# Changing a minibinder against a bacterial chaperone

The target is a molecular chaperone from a Nitrospirota bacterium, possibly just one domain of it.

Target sequence: MDIFCEEPEDRIRLYRIFSSLFINEPSDKQIIEAAKLFGITINETGDEIRGDYIQLFSNYAGQLLPYESLYNYEITDVPRVWGKATTDVQKSYRLAGVIIDEELDLVPDHISAELLFMCYLIENELIEMQSIFLRNHLCIWVPHFCDDIIDIAMSEFYHQIAAGLKAFILSECESFEILTEEL

Starting binder: LKLKKAVAISRIVRVGGKEYTVVIIDFYDENGNTVIYPILYDKPDLSLAERVDPEEEFRRFLEVYEKYR

In silico complex, binder last:
């Protein structure tokens, strides 16, 4: 799957599409659009793919919790949501002029929020902040989160989406000359 | 943010191939808005969920939330 792009509009499109596939059960329209974009052959029903979403990511039944703080935490601690990474991401949002309303439903370091923040940074041409956010956050944890998905996904769709997201993030890291851990 | 009720569930989750017990608490405010608050324990042992006091965990969550508003 070759999804690497250098144009800002193409990067924004990829970040936005990946974000949408992790925030809620995907609609049939979202599944078809993603499969077309990434060249995924769908041999599964939309209901089978949404069932895989539930067992992977749902807050009440998912085997994975898509939060950076579980993958990026102090070595002396048990991983926890609402941890250091959560607050570091909030600080990055504030520094970029993004204000998180108290009534927001999304934990700040959720994969979808972080991917949308990249869209904001690209749209506003904040290149140094893109580099810092990739280096301190996305490049550290997202490849490992994708590996967990690849290991347990029951659908070909989410297996391929996770592989695509991993490749895209690693390509973004390479473009900003960020060294990533080999795992 | 004023707590109206809390609902908790527990299950086993994986992070980097290691298993943990998670207790997921939904905090509901007066307007029906929710905040999700997962708590992980370094053992895949669901009996650990019985120790959770949702009102105490809400107070701890507010300390974190207020610190970085």
């Amino acid at each position: 799957m070759d999804i690497f792009c250098e144009e800002p509009e193409d990067r924004i499109r990829l970040y936005r599409i990946f974000s949408s596939l992790f925030i809620n059960e995907p609609s049939d329209k979202q599944i078809i659009e993603a499969a077309k974009l990434f060249g995924i052959t769908i041999n599964e029903t939309g209901d089978e793919i949404r069932g895989d979403y539930i067992q992977l990511f749902s807050n009440y039944a998912g085997q994975l919790l898509p939060y950076e703080s579980l993958y990026n935490y102090e070595i002396t601690d048990v991983p926890r949501v609402w941890g250091k990474a959560t607050t570091d991401v909030q600080k990055s949002y504030r520094l970029a002029g993004v204000i998180i309303d108290e009534e927001l439903d999304l934990v700040p370091d959720h994969i979808s929020a972080e991917l949308l923040f990249m869209c904001y940074l690209i749209e506003n041409e904040l290149i140094e902040m893109q580099s810092i956010f990739l280096r301190n956050h996305l490049c550290i944890w997202v490849p490992h989160f994708c590996d967990d998905i690849i290991d347990i996904a029951m659908s070909e769709f989410y297996h391929q989406i996770a592989a695509g997201l991993k490749a895209f993030i690693l390509s973004e890291c390479e473009s900003f000359e960020i060294l990533t851990e080999e795992l | 943010l004023k707590l109206k009720k809390a609902v908790a569930i527990s299950r086993i989750v994986r992070v980097g191939g290691k298993e943990y017990t998670v207790v997921i608490i939904d905090f509901y405010d007066e307007n029906g808005n929710t905040v999700i608050y997962p708590i992980l324990y370094d053992k895949p042992d669901l009996s650990l969920a019985e120790r959770v006091d949702p009102e105490e965990e809400f107070r701890r969550f507010l300390e974190v939330y207020e610190k970085y508003r």

All structures and outcomes here are model predictions, and experiments might show otherwise.

## Trial 1

Should we worry that p.Arg11Tyr might wreck binding? Yes, binding is predicted to be far worse than for the starting design, our first reference, which we keep.

In the binder's first strand, Arg11 lies against a target loop and hydrogen-bonds to the backbone of Ser58, Asn59, Tyr60 and Gly62. With tyrosine, no reliable binding arrangement emerges. A rigid, bulky ring may fit poorly here, but we have no contacts to confirm that.

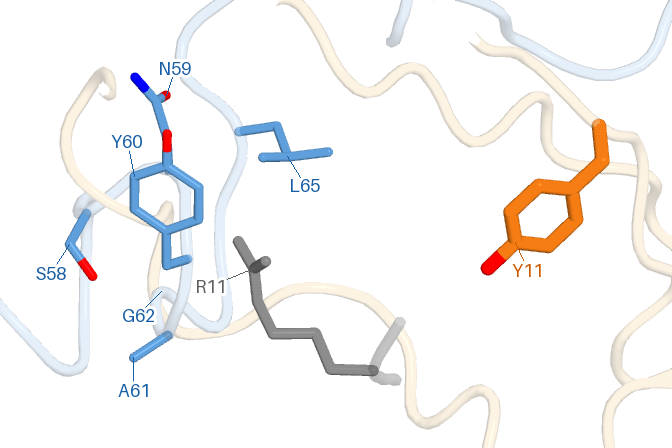
The p.Arg11Tyr variant is laid onto the earlier design's pose, with the old side chain gray, the new one orange and the target loop from Ser58 to Gly62 blue. The close-ups each come from a single predicted structure, whose polar contacts are dashed; some don't hold up in repeat predictions, and the text doesn't count them.

## Trial 2

What is your call on p.Pro38His: keep, cut or indifferent? Cut, because predicted binding worsens.

Pro38, in the binder's third strand, rests against target Val81. Histidine puts a polar ring beside that hydrophobic side chain, but the variant's placement is too uncertain to show what goes wrong.

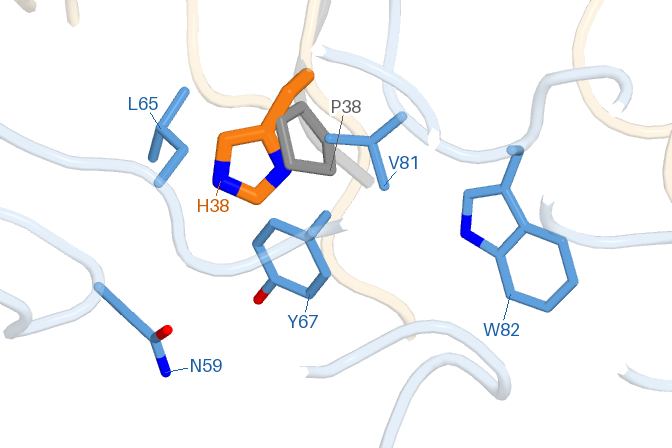
The p.Pro38His change is shown with target Asn59, Leu65, Tyr67, Val81 and Trp82.

## Trial 3

Would you expect p.Phe61Leu to bind less well than the reference? Yes, weaker binding is expected, so phenylalanine stays.

Both side chains reach from the binder's second helix to target Trp82, but leucine probably offers the indole a poorer surface than an aromatic ring does. Elsewhere, binder Asp26 stops leaning on target Tyr60, and new contacts with target Leu104 do not compensate.

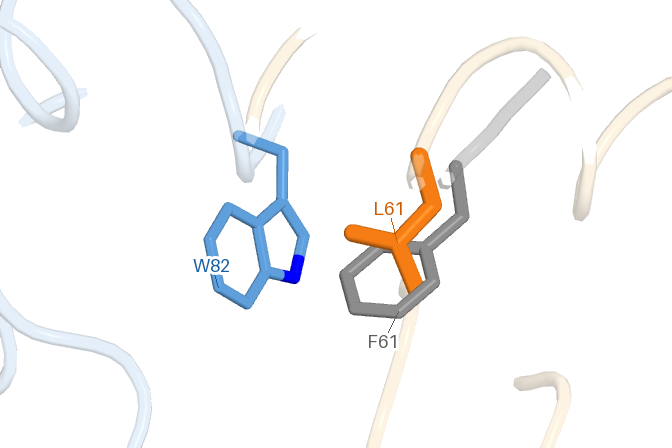
The p.Phe61Leu change is shown with target Trp82.

## Trial 4

Is it true that p.Arg11Pro leaves binding unaffected? Yes, the prediction is essentially unchanged, and the reference stands.

Proline gives up arginine's hold on the target loop. The interface readjusts: binder Ile24 meets target Tyr60 and binder Pro38 meets target Leu65, while the binder's third strand loses contacts with target Trp82. Arginine's hydrogen bonds therefore seem dispensable, and their loss alone would not explain the tyrosine result.

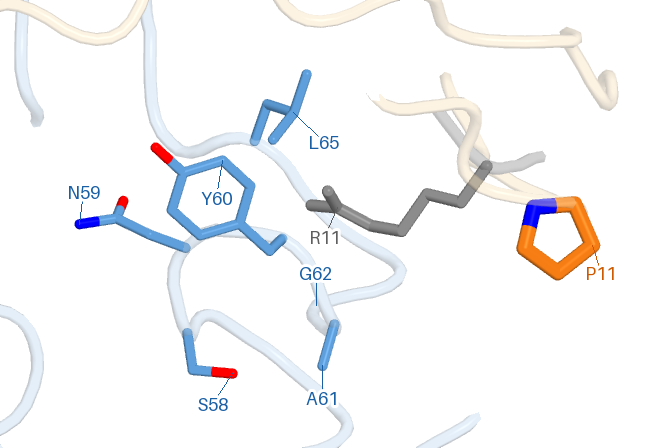
The p.Arg11Pro change is shown with target Ser58 through Gly62 and Leu65.

## Trial 5

If the reference acquires p.Arg59Glu, which way does binding move? Upward, the model predicts, and this variant becomes the reference.

Neither residue at this position in the binder's second helix holds a steady contact with the target. Elsewhere, binder Arg14 gains contact with target Leu64, and binder Leu1 and Asp29 with target Leu104. The charge reversal may act indirectly, through the binder's fold or overall charge.

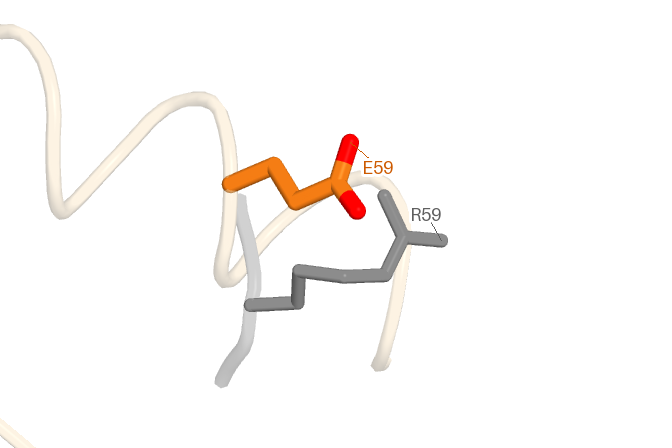
The p.Arg59Glu change is shown, with no target residue near enough to draw.

## Trial 6

Is there reason to fear p.Pro38Tyr? No, it should enhance binding according to the prediction, and we carry it forward.

In the current reference, binder Pro38 touches target Leu65 and Val81 and forms a backbone hydrogen bond with Val81. Tyrosine preserves all of this, adds contact with target Tyr67 and hydrogen-bonds to target Asn59. Since histidine fared worse, albeit in the starting design, a ring alone seems insufficient. Tyrosine's greater reach and hydroxyl may be what suit this partly hydrophobic, partly polar site.

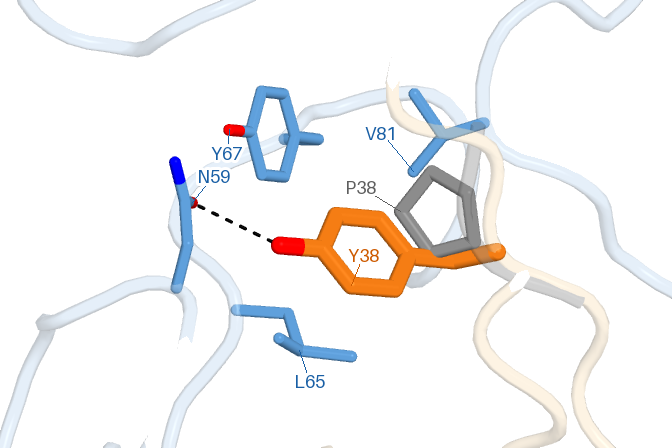
The p.Pro38Tyr change is shown with target Asn59, Leu65, Tyr67 and Val81.

## Trial 7

Would you keep, cut or shrug at p.Arg11Lys/p.Gly16Arg/p.Tyr20Lys/p.Glu50Asn? Keep it: computed binding improves, and the whole set enters the reference.

Binder Lys11 still hydrogen-bonds to the target backbone at Asn59 and Gly62. In a binder loop, Arg16 retains glycine's backbone bond to target Asp148, and its long side chain lies against target Tyr71 and His144, hydrogen-bonding to the former's backbone and to the latter. In the second strand, Lys20 hydrogen-bonds to target Tyr73, which the old tyrosine only grazed. Position 50, in the first helix, has no steady target contact before or after. Arg16 is a tempting explanation, but these changes arrive together and none can claim the credit.

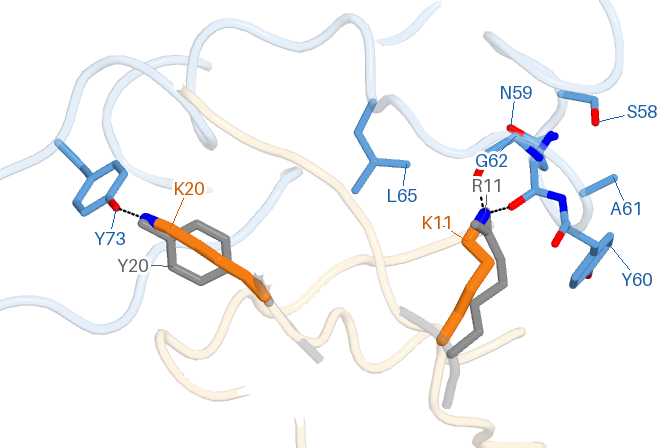
The p.Arg11Lys/p.Tyr20Lys changes are shown with the target loop around Tyr60 and with Tyr73.

## Trial 8

Is weaker binding to be expected from p.Ile9Glu? Yes, that is the prediction, and we leave the change behind.

Ile9, in the binder's first strand, sits against the ring of target Tyr60. Glutamate finds no lasting partner on the target. Trading a hydrophobic contact for a charge that prefers water plausibly accounts for the loss.

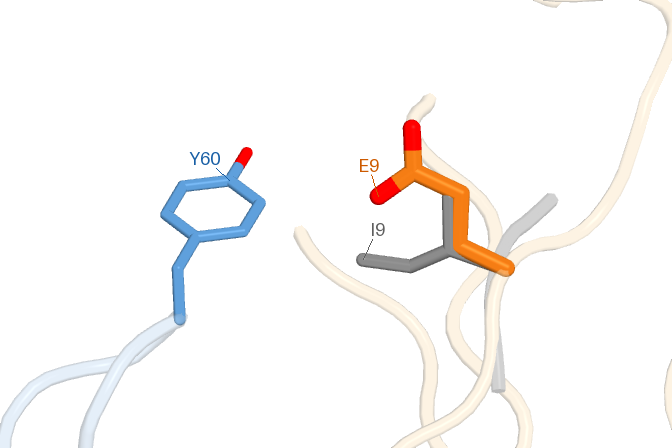
The p.Ile9Glu change is shown with target Tyr60.

## Trial 9

Can we say that p.Glu63Lys makes no difference to binding? Essentially yes, in the model, so Glu63 remains.

Neither side chain engages the target from this spot on the binder's second helix. Binder Lys67 picks up a contact with target Thr87, to no evident benefit. Unlike position 59, this position seems indifferent to charge reversal.

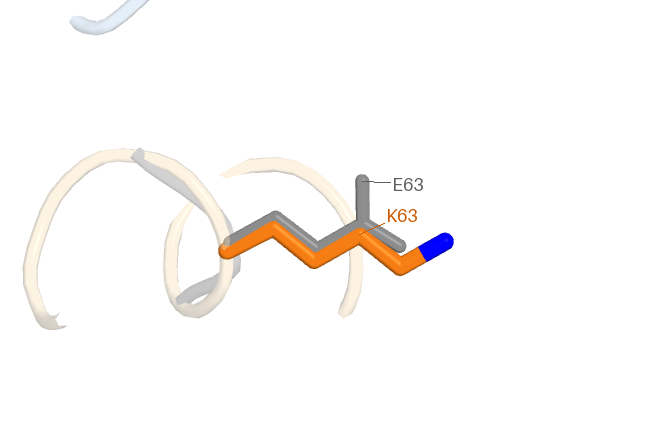
The p.Glu63Lys change is shown, with no target residue close enough to appear.

## Trial 10

Suppose we introduce p.Thr34Pro: where does binding go? Downward, by the prediction, and we retain threonine.

Neither residue makes steady contact with the target, so the contacts offer no explanation. Position 34 belongs to the binder's third strand, however, and proline, with its constrained backbone and missing amide hydrogen, may disturb a strand that carries much of the interface.

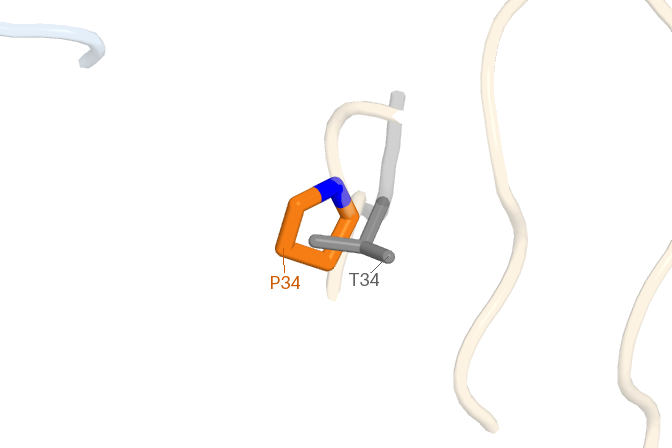
The p.Thr34Pro change is shown, with no target residue within drawing range.

## Trial 11

Should p.Ile39Ala make us nervous? Yes, binding is predicted to worsen, and the reference is unchanged.

From the binder's third strand, both isoleucine and alanine touch target Arg80. Arginine has a long aliphatic stem, and a lone methyl group presumably covers less of it. Alanine is also a poorer strand former, which may add to the cost.

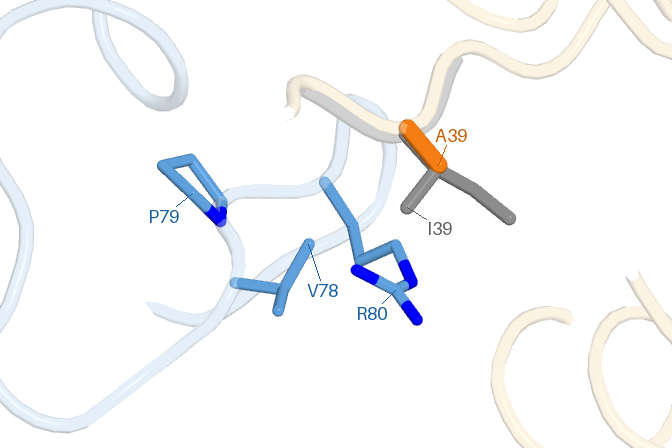
The p.Ile39Ala change is shown with target Val78, Pro79 and Arg80.

## Trial 12

What is the verdict on p.Lys11Arg: keep, cut or indifferent? Indifferent, since modelled binding is flat; lysine stays.

Binder Lys11 bonds to the target backbone at Asn59 and Gly62, whereas arginine bonds at Tyr60. Both lie against Tyr60, so either flexible, positive side chain seems to suit this loop. This also suggests that the gain in trial 7 comes from the other changes.

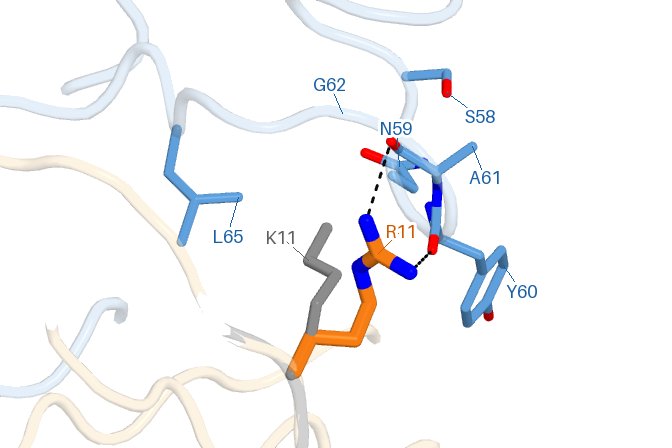
The p.Lys11Arg change is shown with target Ser58 through Gly62 and Leu65.

## Trial 13

Would you expect p.Lys11Arg/p.Val13Leu/p.Glu57Asp/p.Lys67Phe to fall short of the reference? Yes, far weaker binding is predicted, and none of it is carried forward.

The contacts hardly explain this. Binder Arg11 still bonds to the loop, Leu13 touches target Gln63 and Leu65 as valine does, and Asp57 preserves the salt bridge with target Arg80. Phe67 brushes target Arg94, where lysine brushes Thr87. Because p.Lys11Arg alone is neutral, suspicion falls on the other changes or the combination, without singling one out.

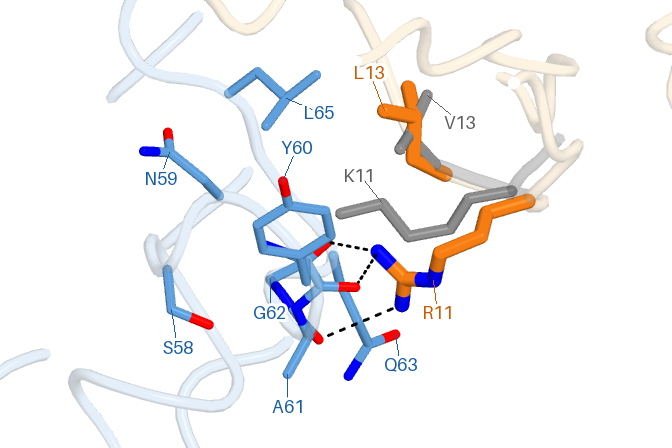
The p.Lys11Arg/p.Val13Leu changes are shown with target Ser58 through Gln63 and Leu65.

## Trial 14

Is it true that binding is untouched by p.Phe61Val? No, predicted binding drops sharply, so we hold on to Phe61.

Valine loses the contact with target Trp82, as does binder Val35, and a new bond from binder Arg60 to the Trp82 backbone does not make up for it. Leucine keeps the contact and costs less, though against an earlier reference. Together the results suggest a need for a large hydrophobic side chain, preferably aromatic.

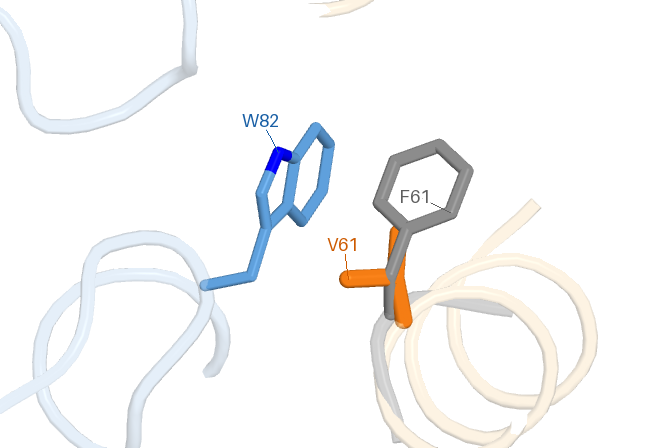
The p.Phe61Val change is shown with target Trp82.

## Trial 15

Imagine adding p.Arg14Trp: which direction does binding take? Probably neither; the prediction stays flat, and Arg14 remains.

In the binder's first strand, both residues pair backbone to backbone with target Gln63 and lie against target Leu64, Asp148 and Ile152. Tryptophan adds a hydrogen bond to target Asp151, but binder Lys20 loses its bond to target Tyr73 and binder Val35 leaves target Trp82. Gains and losses may simply cancel.

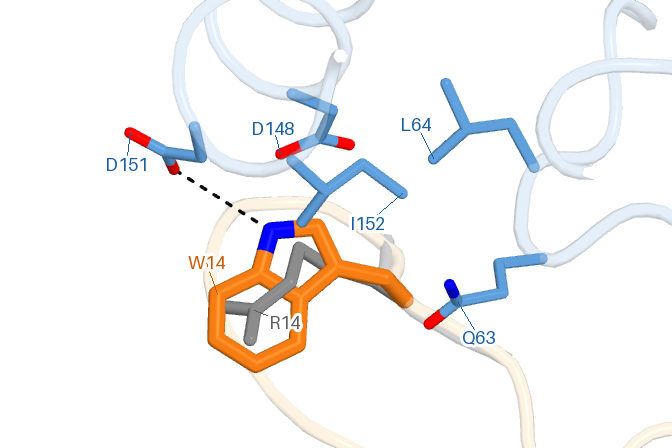
The p.Arg14Trp change is shown with target Gln63, Leu64, Asp148, Asp151 and Ile152.

## Trial 16

Need we worry about p.Gly17Asn? No, it seems to leave predicted binding alone, and we stay with glycine.

This binder loop residue hydrogen-bonds to target Asp148 through its backbone, which asparagine does equally well. Asparagine also tolerates many turn conformations favored by glycine, which may explain the easy exchange.

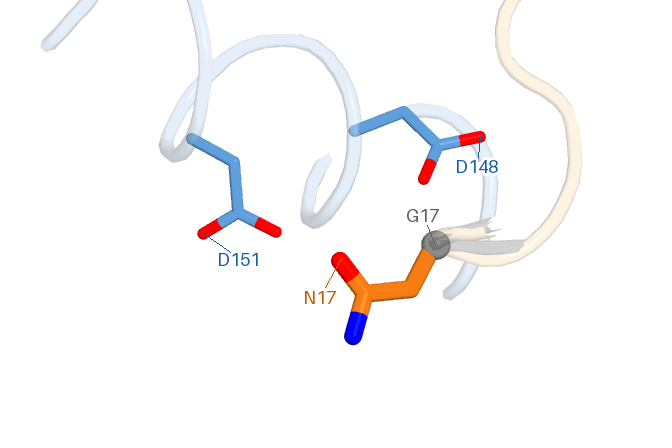
The p.Gly17Asn change is shown with target Asp148 and Asp151.

## Trial 17

How would you call p.Pro44Leu/p.Pro54Ile: keep, cut or indifferent? Keep, as binding is predicted to improve; the pair joins the reference.

Position 44 is in a binder loop and position 54 in the second helix, and neither has a steady target contact before or after. Binder Lys11 even loses its bond to the backbone of target Asn59. Removing prolines may let the binder settle into a better shape, but the contacts do not explain the gain, and we cannot separate the two changes.

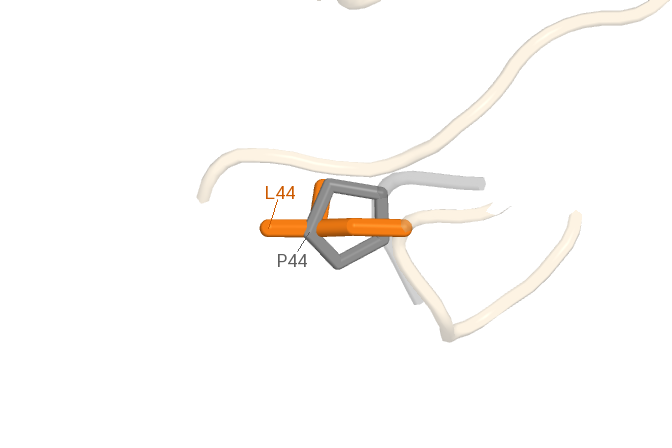
The p.Pro44Leu change is shown, with no target residue near enough to include.

## Trial 18

Is the p.Val22Phe variant expected to bind less well than the reference? Yes, much weaker binding is predicted, and valine stays.

Val22, in the binder's second strand, touches target Leu65. Phenylalanine touches both Leu65 and Leu70, while binder Val35 loses contact with target Trp82. The larger ring may crowd a snug site, so an extra hydrophobic contact need not be an advantage.

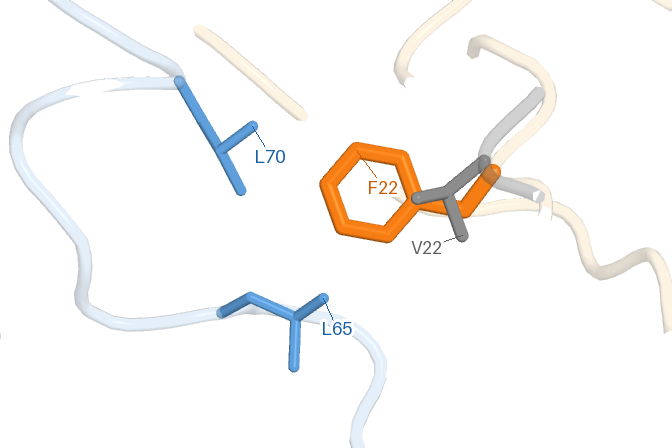
The p.Val22Phe change is shown with target Leu65 and Leu70.

## What the target wants from a binder

The best design is the reference from trial 17, carrying p.Arg11Lys/p.Gly16Arg/p.Tyr20Lys/p.Pro38Tyr/p.Pro44Leu/p.Glu50Asn/p.Pro54Ile/p.Arg59Glu. It is predicted to bind far better than the starting design, and its interface is modelled with confidence.

Final binder: LKLKKAVAISKIVRVRGKEKTVVIIDFYDENGNTVIYYILYDKLDLSLANRVDIEEEFERFLEVYEKYR

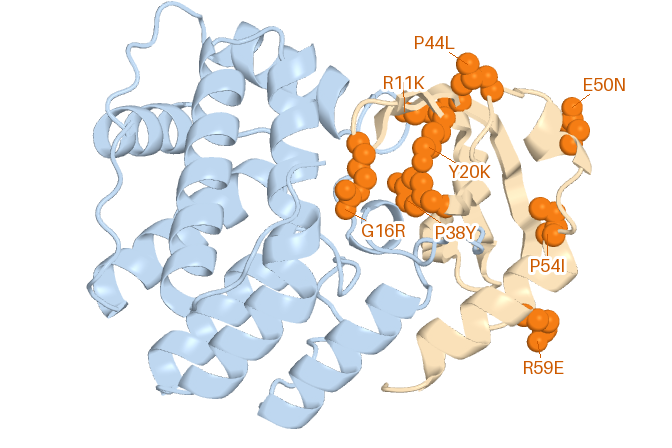
The whole final complex is shown with the target pale blue, the binder pale orange and the side chains that differ from the start as orange spheres.

The predictions favor a binder whose strands pair with the target backbone, through binder Arg14 at target Gln63, Tyr38 at Val81 and Leu40 at Pro79. Around that framework, they favor hydrophobic side chains of the right size: phenylalanine at 61 against target Trp82, isoleucine at 39 against target Arg80, isoleucine at 9 near target Tyr60 and a compact valine at 22 against target Leu65. At 38 they prefer tyrosine, which combines packing with a hydrogen bond to target Asn59.

Binder Arg16 and Lys20 supply long, polar side chains that reach target Tyr71, His144 and Tyr73, though their benefit is seen only within a group. Position 11 accepts lysine, arginine or proline, and positions 14, 17 and 63 tolerate the substitutions tried. Away from the interface, the predictions favor glutamate at 59 and the joint replacement of prolines 44 and 54.

They count against tyrosine at 11, histidine at 38, glutamate at 9, proline at 34, a bulky ring at 22 and smaller side chains at 39 or 61.